The binder covers a patch of helices and loops on a YkgJ family cysteine cluster protein from Desulfuromonadia, along with a strand at the target's C-terminus. It is a 63-residue minibinder with two helices and two strands, the second pairing with that target strand. All structures and outcomes here are computed predictions, not experimental measurements.

Target sequence: MHHHRQQLWQQIVTEVQEHYQNLGQDEKDWLSPKLSAIADLQGRLNDLFVTADGEHHCRACAGGCCHAGHNHMTLVNLLHYVARQQPLPAPDFRQSCPFLGAQGCLLPPSRRPYNCISFNCDIIESCWSDADLKQFYRIESELRRHYLTLARRYAGAAMTGLLLQYARLQGRSFFYLLPATKPKDLCHDDLEF

Starting binder: MSIVEKIRELAKKHSKISARDFKERLEELLLEIKPDDDFDVIVYYNESKGTFKVRIFYFDKEV

Modelled complex:
């Protein structure tokens, strides 16, 4: 099972690299500022995380909320590496999250999956004032709109993690252009068992 | 049966498995129910309550 995920991940990275290289320059020029805007907004969310002493709290819990992280990475996150010709940290699918290292997440905040950067446990949220909490979700809402812009344009930019999305592409390019549709919103349900 | 009820029934069947294993089975269920929808799932253990918390993200389908 872990060997299959590792093998499938390597194939996905290779195909994304090939598909990206085949993009025309005008499409790359359209995409680049979108990726930069996402990275900047994620940095601002991380600034608020730092005000809650979040790195200390996450070290203390040893990444407890990361324990099921194998399917969070999306095309958008991978593109921060592919578009800049930079190596992605090597995932280890034997771990609870493939990108969890001994010192915490191997991914810088600007390149983390949307769900990882936008989710806060009760410990973190209890550290914020009402004003900081409102500011976090104001920035999160803007970030979500940027992810949705890409998800509506490219078949491969779905919010579903790449290991699951790859099969659903059915051989299409990750950058296959979707037809114009009515806007959708990202919904969530919080459940407790 | 609603999506929430299906997830709750899954949780009853698997009350003693890891969060990772539960997430995998939940992802399989979501693909069966909403095969064309985008989704992501966060599963974590709430130590203060002794329960699993699950956040499910998905797009609404256009009508």
């Amino acid at each position: 099972m872990h060997h299959h995920r590792q093998q499938l991940w390597q194939q996905i990275v290779t195909e994304v690299q090939e598909h990206y290289q085949n993009l025309g320059q005008d499409e790359k020029d359209w995409l680049s500022p979108k990726l930069s805007a996402i990275a900047d907004l994620q940095g601002r969310l991380n600034d608020l995380f730092v005000t809650a002493d979040g790195e200390h709290h996450c070290r203390a819990c040893a990444g407890g909320c990361c324990h099921a992280g194998h399917n969070h990475m999306t095309l958008v996150n991978l593109l921060h590496y592919v578009a800049r010709q930079q190596p992605l940290p090597a995932p280890d699918f034997r771990q609870s999250c493939p990108f969890l290292g001994a010192q915490g997440c191997l991914l810088p905040p600007s390149r983390r999956p949307y769900n990882c950067i936008s989710f806060n446990c009760d410990i973190i949220e209890s550290c914020w004032s009402d004003a900081d909490l409102k500011q976090f979700y104001r920035i999160e809402s803007e970030l979500r709109r940027h992810y949705l812009t890409l998800a509506r344009r490219y078949a491969g930019a779905a919010m579903t993690g790449l290991l699951l999305q790859y099969a659903r592409l059915q051989g299409r390019s990750f950058f296959y252009l979707l037809p114009a549709t009515k806007p959708k919103d990202l919904c969530h349900d919080d459940l407790e068992f | 049966m609603s999506i929430v009820e299906k997830i709750r029934e899954l949780a009853k069947k698997h009350s003693k498995i890891s969060a990772r294993d539960f997430k995998e089975r939940l992802e399989e269920l979501l693909l069966e129910i909403k095969p064309d929808d985008d989704f992501d799932v966060i599963v974590y253990y709430n130590e203060s309550k002794g329960t699993f918390k699950v956040r499910i993200f998905y797009f609404d389908k256009e009508v």

## Round 1

A19Y/F59W ranks about level with the start, which stays. Binder Tyr19 adds target Ala68 to alanine's contact with His67. Binder Trp59 keeps target Leu148 but exchanges Met159 and Leu186 for Ala151 and Arg152, so the extra bulk seems mostly to trade contacts.

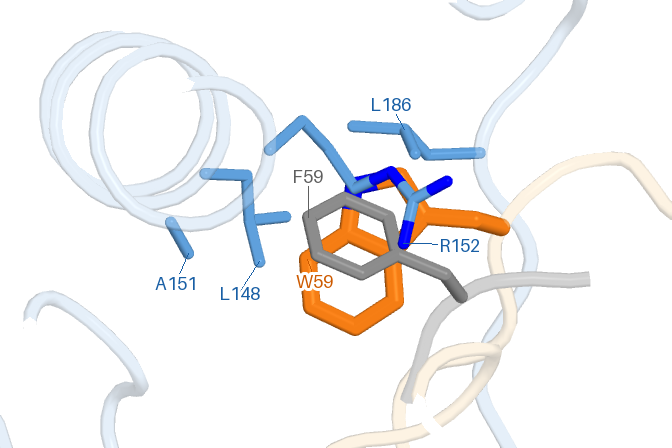
F59W beside target Leu148, Ala151, Arg152 and Leu186, with the overlaid old side chain gray, the new orange and the target blue. In every panel, a dashed line is a polar contact in that particular model; the text follows the consensus of the predictions, so the two can differ.

## Round 2

R20K/K49L/V54L is expected to help and is carried forward. Binder Lys20 gives up arginine's hydrogen bonds but avoids its possible repulsion with target Arg5, while Leu49 loses a salt bridge to target Glu192. Binder Leu54 preserves strand pairing, and Arg55 gains bonds to target Tyr114 and Glu140. No single replacement can take the credit.

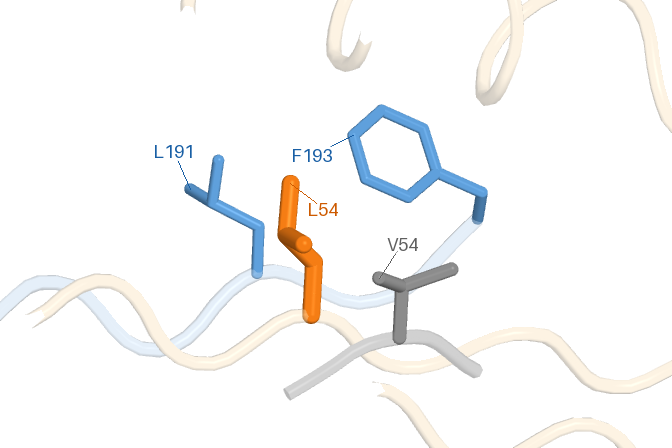
V54L beside target Leu191 and Phe193.

## Round 3

D36F/I42F ranks far below the best design so far, with no reliable binding arrangement. Binder Asp36 only grazes target Leu178, whereas Ile42, on the first strand, rests against target Tyr114 and Met159. A rigid ring may crowd that site, though either replacement could be responsible.

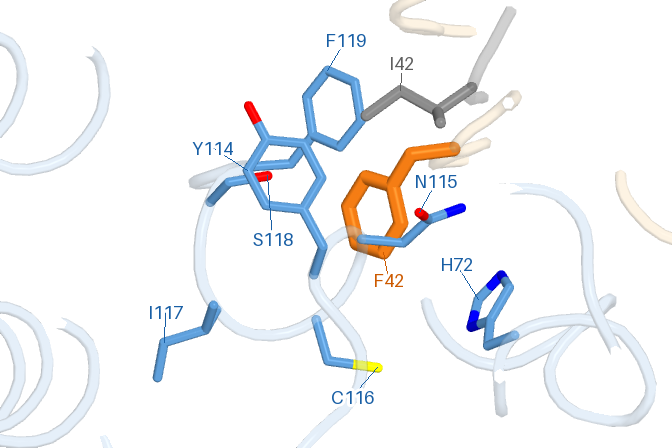
I42F on the earlier pose, near target Tyr114, Asn115 and Phe119.

## Round 4

A11P/L54R/K61E is predicted to bind far worse, and its placement is uncertain. Beforehand, binder Ala11 and Leu54 both meet target Phe193, while Lys61 has no lasting partner. Proline may disrupt the first helix, and arginine would bring charge into a hydrophobic contact.

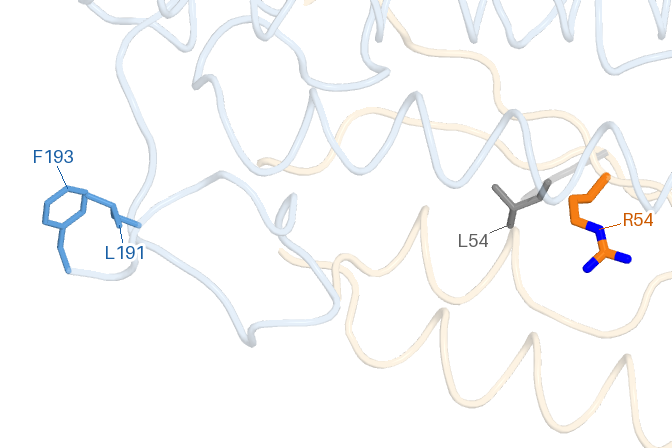
L54R beside target Leu191 and Phe193.

## Round 5

E27A/Y45R/F57K comes out far behind in the prediction, without a dependable complex. Binder Phe57 ordinarily nestles among target Tyr114, Arg144, Leu148, Met159 and His188, where lysine would probably fit poorly and repel the arginine. Binder Glu27's hydrogen bond to target Asn71 and Tyr45's contact with target His67 may matter too.

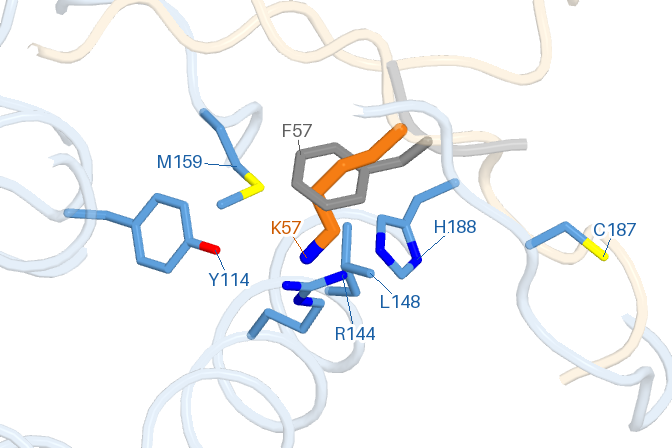
F57K on the earlier pose, among target Tyr114, Arg144, Leu148 and Met159.

## Round 6

K23F/I42V leaves the ranking essentially unchanged and is not kept. Binder Phe23 lies against target His67 and Ala68, where lysine made little contact. Binder Val42 retains target Tyr114 and Met159 and adds Asn115, suggesting that a smaller branched side chain suffices.

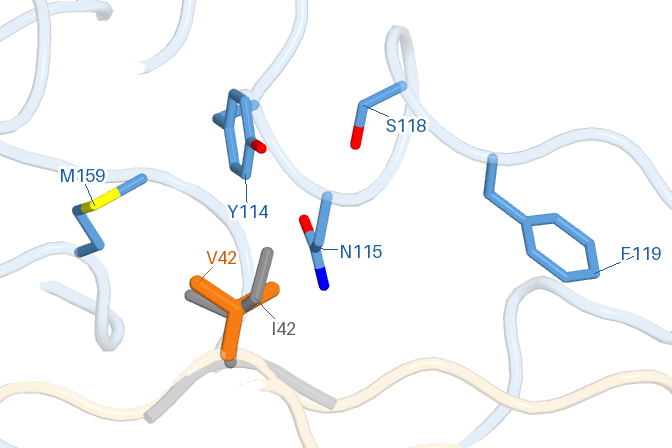
I42V beside target Tyr114, Asn115 and Met159.

## Round 7

With Y45F/L54H/R55H, the design ranks far lower and cannot be placed reliably. Binder Arg55 normally forms salt bridges with target Glu140 and Asp190, which a shorter, mostly neutral histidine is unlikely to reproduce. The binder also puts polarity beside target Phe193 at position 54 and loses the Tyr45 hydroxyl, so the cause is unresolved.

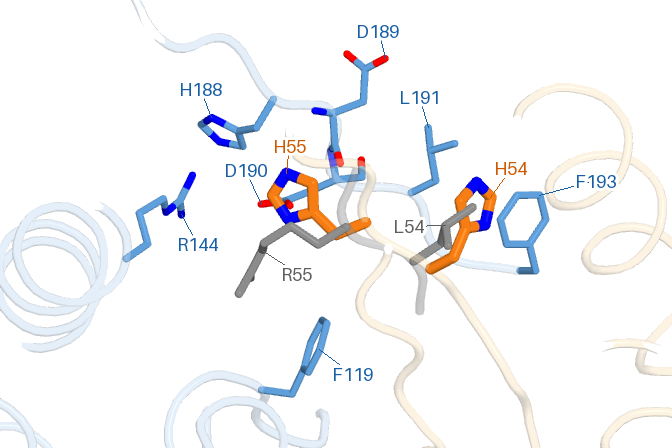
L54H/R55H on the earlier pose, near target Asp190, Leu191 and Phe193.

## Round 8

K23I/L31K/K53R is expected to hurt. Binder Arg53 only skims target Glu192, which lysine lay against, and binder Arg55 loses its hydrogen bond to target Tyr114. Binder Lys31 reaches target Ala167 but brings charge beside hydrophobic Leu164, a plausible cost. Position 23 remains marginal.

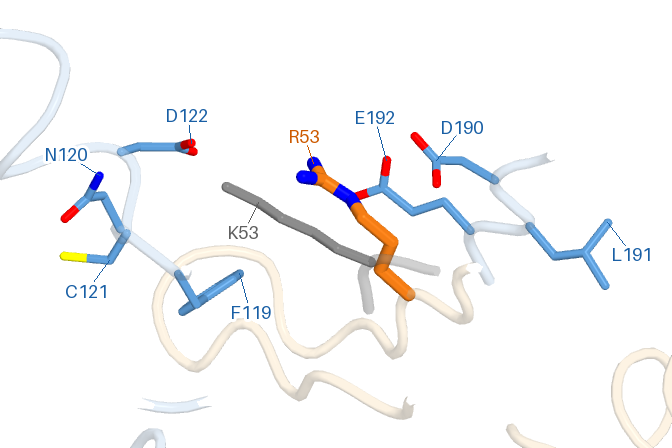
K53R near target Asp190, Leu191 and Glu192.

## Round 9

D40S/Y58T falls far behind in the prediction, leaving the binding mode unsettled. In the best design so far, binder Asp40 hydrogen-bonds to the backbone of target Met159, while Tyr58 lies along target Cys187 to Asp189 and bonds to both. The shorter replacements probably cannot maintain all these contacts.

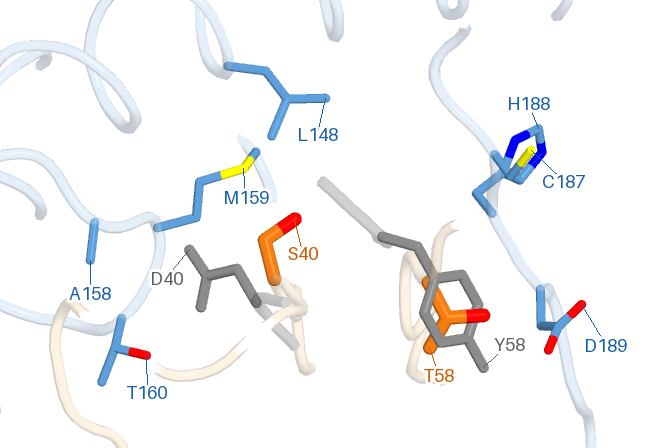
D40S/Y58T on the earlier pose, near target Met159, Cys187 and Asp189.

## Round 10

E27D/L49F ranks lower. Shortening the binder's acid at position 27 moves its hydrogen bond from target Asn71 to His70, while binder Phe49 gains a contact with target Asp122. These changes do not clearly explain the decline.

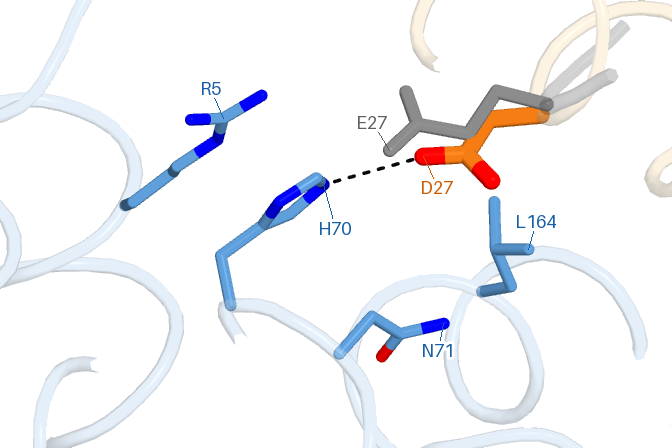
E27D among target Arg5, His70, Asn71 and Leu164.

## Round 11

P35G/R55D/V63R is predicted to bind far worse and yields no trustworthy arrangement. Binder Asp55 would face the target acids Glu140 and Asp190, probably turning attraction into repulsion. Glycine also removes the binder's Pro35 ring from target Ala155 and Arg168, whereas Val63 has no consistent contact to lose.

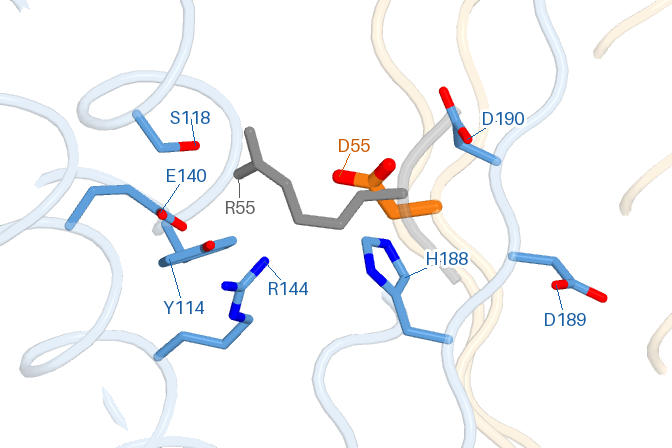
R55D near target Tyr114, Glu140, Arg144 and Asp190.

## Round 12

Y44W/E62D comes out ahead in the prediction and becomes the best design so far. On the binder's first strand, Trp44 keeps tyrosine's contact with target Phe119 and extends to Cys65 and Cys121. Binder Asp62 merely brushes target Lys182. The broader ring is the likelier contributor, though it is not tested alone.

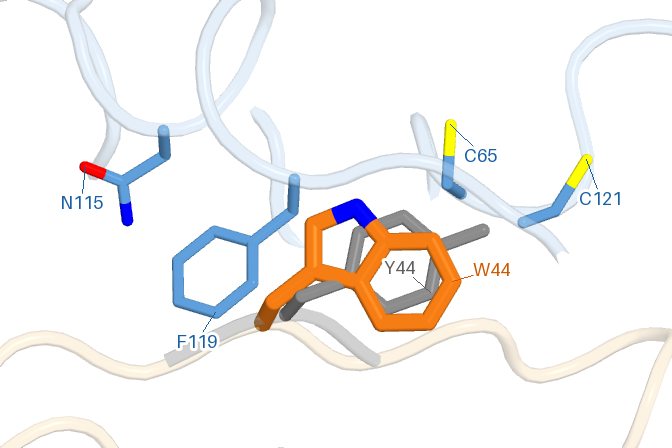
Y44W beside target Cys65, Phe119 and Cys121.

## Round 13

L30Q/D40I/N46Q is expected to hurt greatly, and no convincing complex emerges. Binder Leu30 normally meets target Leu164, a hydrophobic partner less suited to glutamine. Binder Asn46 sits against target Gly64 and Cys65, where extra length may not fit. Binder Asp40 now makes only faint contacts, leaving its role unclear.

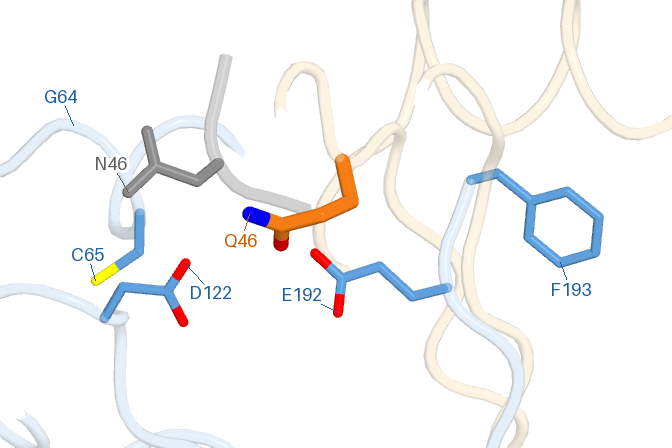
N46Q on the earlier pose, near target Gly64 and Cys65.

## Round 14

E47P/F59L ranks far lower. Binder Pro47 touches target Gly64 and Cys65 but loses the backbone hydrogen bond to Gly64, perhaps because proline lacks an amide hydrogen. Binder Leu59 hardly reaches target Leu148 and Arg152, which phenylalanine covered. Elsewhere, binder Glu27 loses its bond to target Asn71.

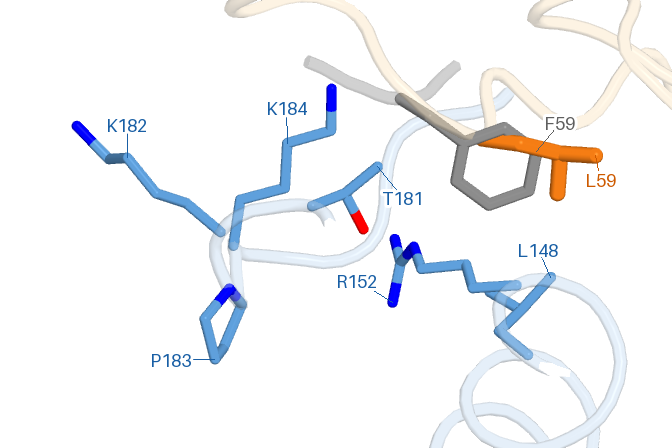
F59L near target Leu148, Arg152 and Lys184.

## Round 15

A11L/F52I is predicted to bind better and is kept. Binder Leu11 and Ile52 both meet target Phe193, as their predecessors did, and position 52 retains its backbone pairing. Their partners are unchanged, so a better fit around that ring is only an inference.

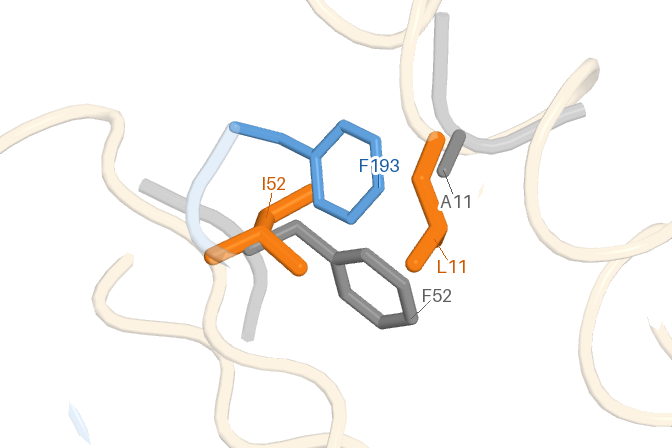
A11L/F52I around target Phe193.

## Round 16

K12R/E47N/F59V ranks far below the best design so far, with its position on the target uncertain. Valine probably cannot span target Leu148, Arg152 and Pro183 as binder Phe59 does. The other replacements may disturb binder Lys12 against target Phe193 and binder Glu47 against target Gly64 and His67.

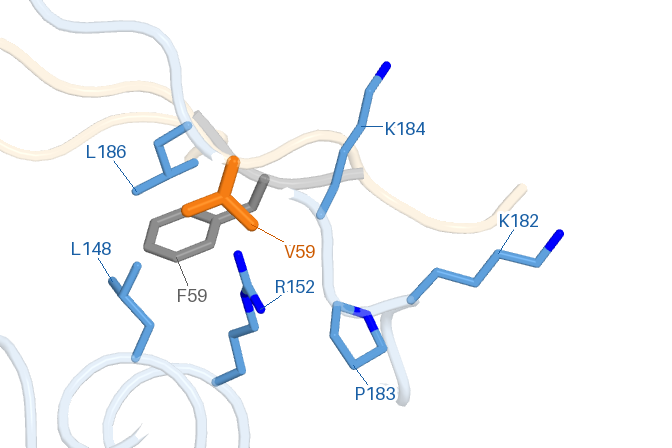
F59V near target Leu148, Arg152 and Pro183.

## The resulting design

The overall best comes from round 15. It carries A11L/R20K/Y44W/K49L/F52I/V54L/E62D and ranks far higher than the start, with a confidently modelled interface.

Final binder: MSIVEKIRELLKKHSKISAKDFKERLEELLLEIKPDDDFDVIVWYNESLGTIKLRIFYFDKDV

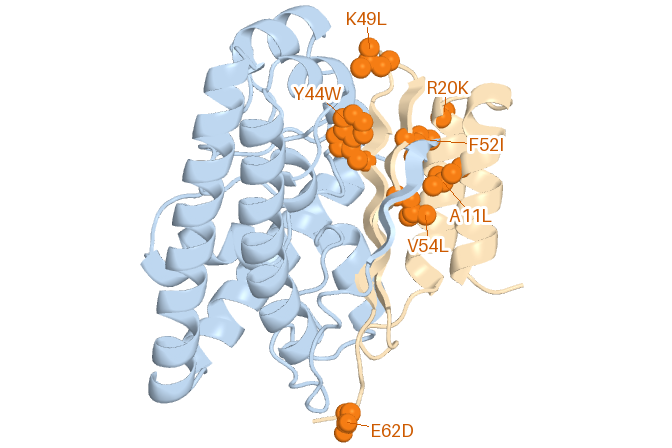
The final complex, with the target pale blue, the binder pale orange and side chains that differ from the start as orange spheres.

The predictions favor a binder strand whose positions 52, 54 and 56 pair with target Phe193, Leu191 and Asp189, with aliphatic side chains at 11, 52 and 54 around the Phe193 ring. They also favor binder Arg55, long and positive, between target Glu140 and Asp190.

Binder aromatics cover much of the remaining surface: Trp44 at target Phe119, Phe57 at target Tyr114 and Met159, Tyr58 along target His188, and Phe59 at target Leu148 and Arg152. Isoleucine or valine appears to suit binder position 42, leucines at 30 and 31 suit target Leu164, and glutamate at 27 reaches target Asn71.

Because every round combines replacements, the cautions are inferences. The predictions disfavor shrinking the binder's aromatics at 57 to 59, replacing its Arg55, adding bulk at 42, putting polar groups into its hydrophobic contacts, and placing proline in its first helix or at position 47.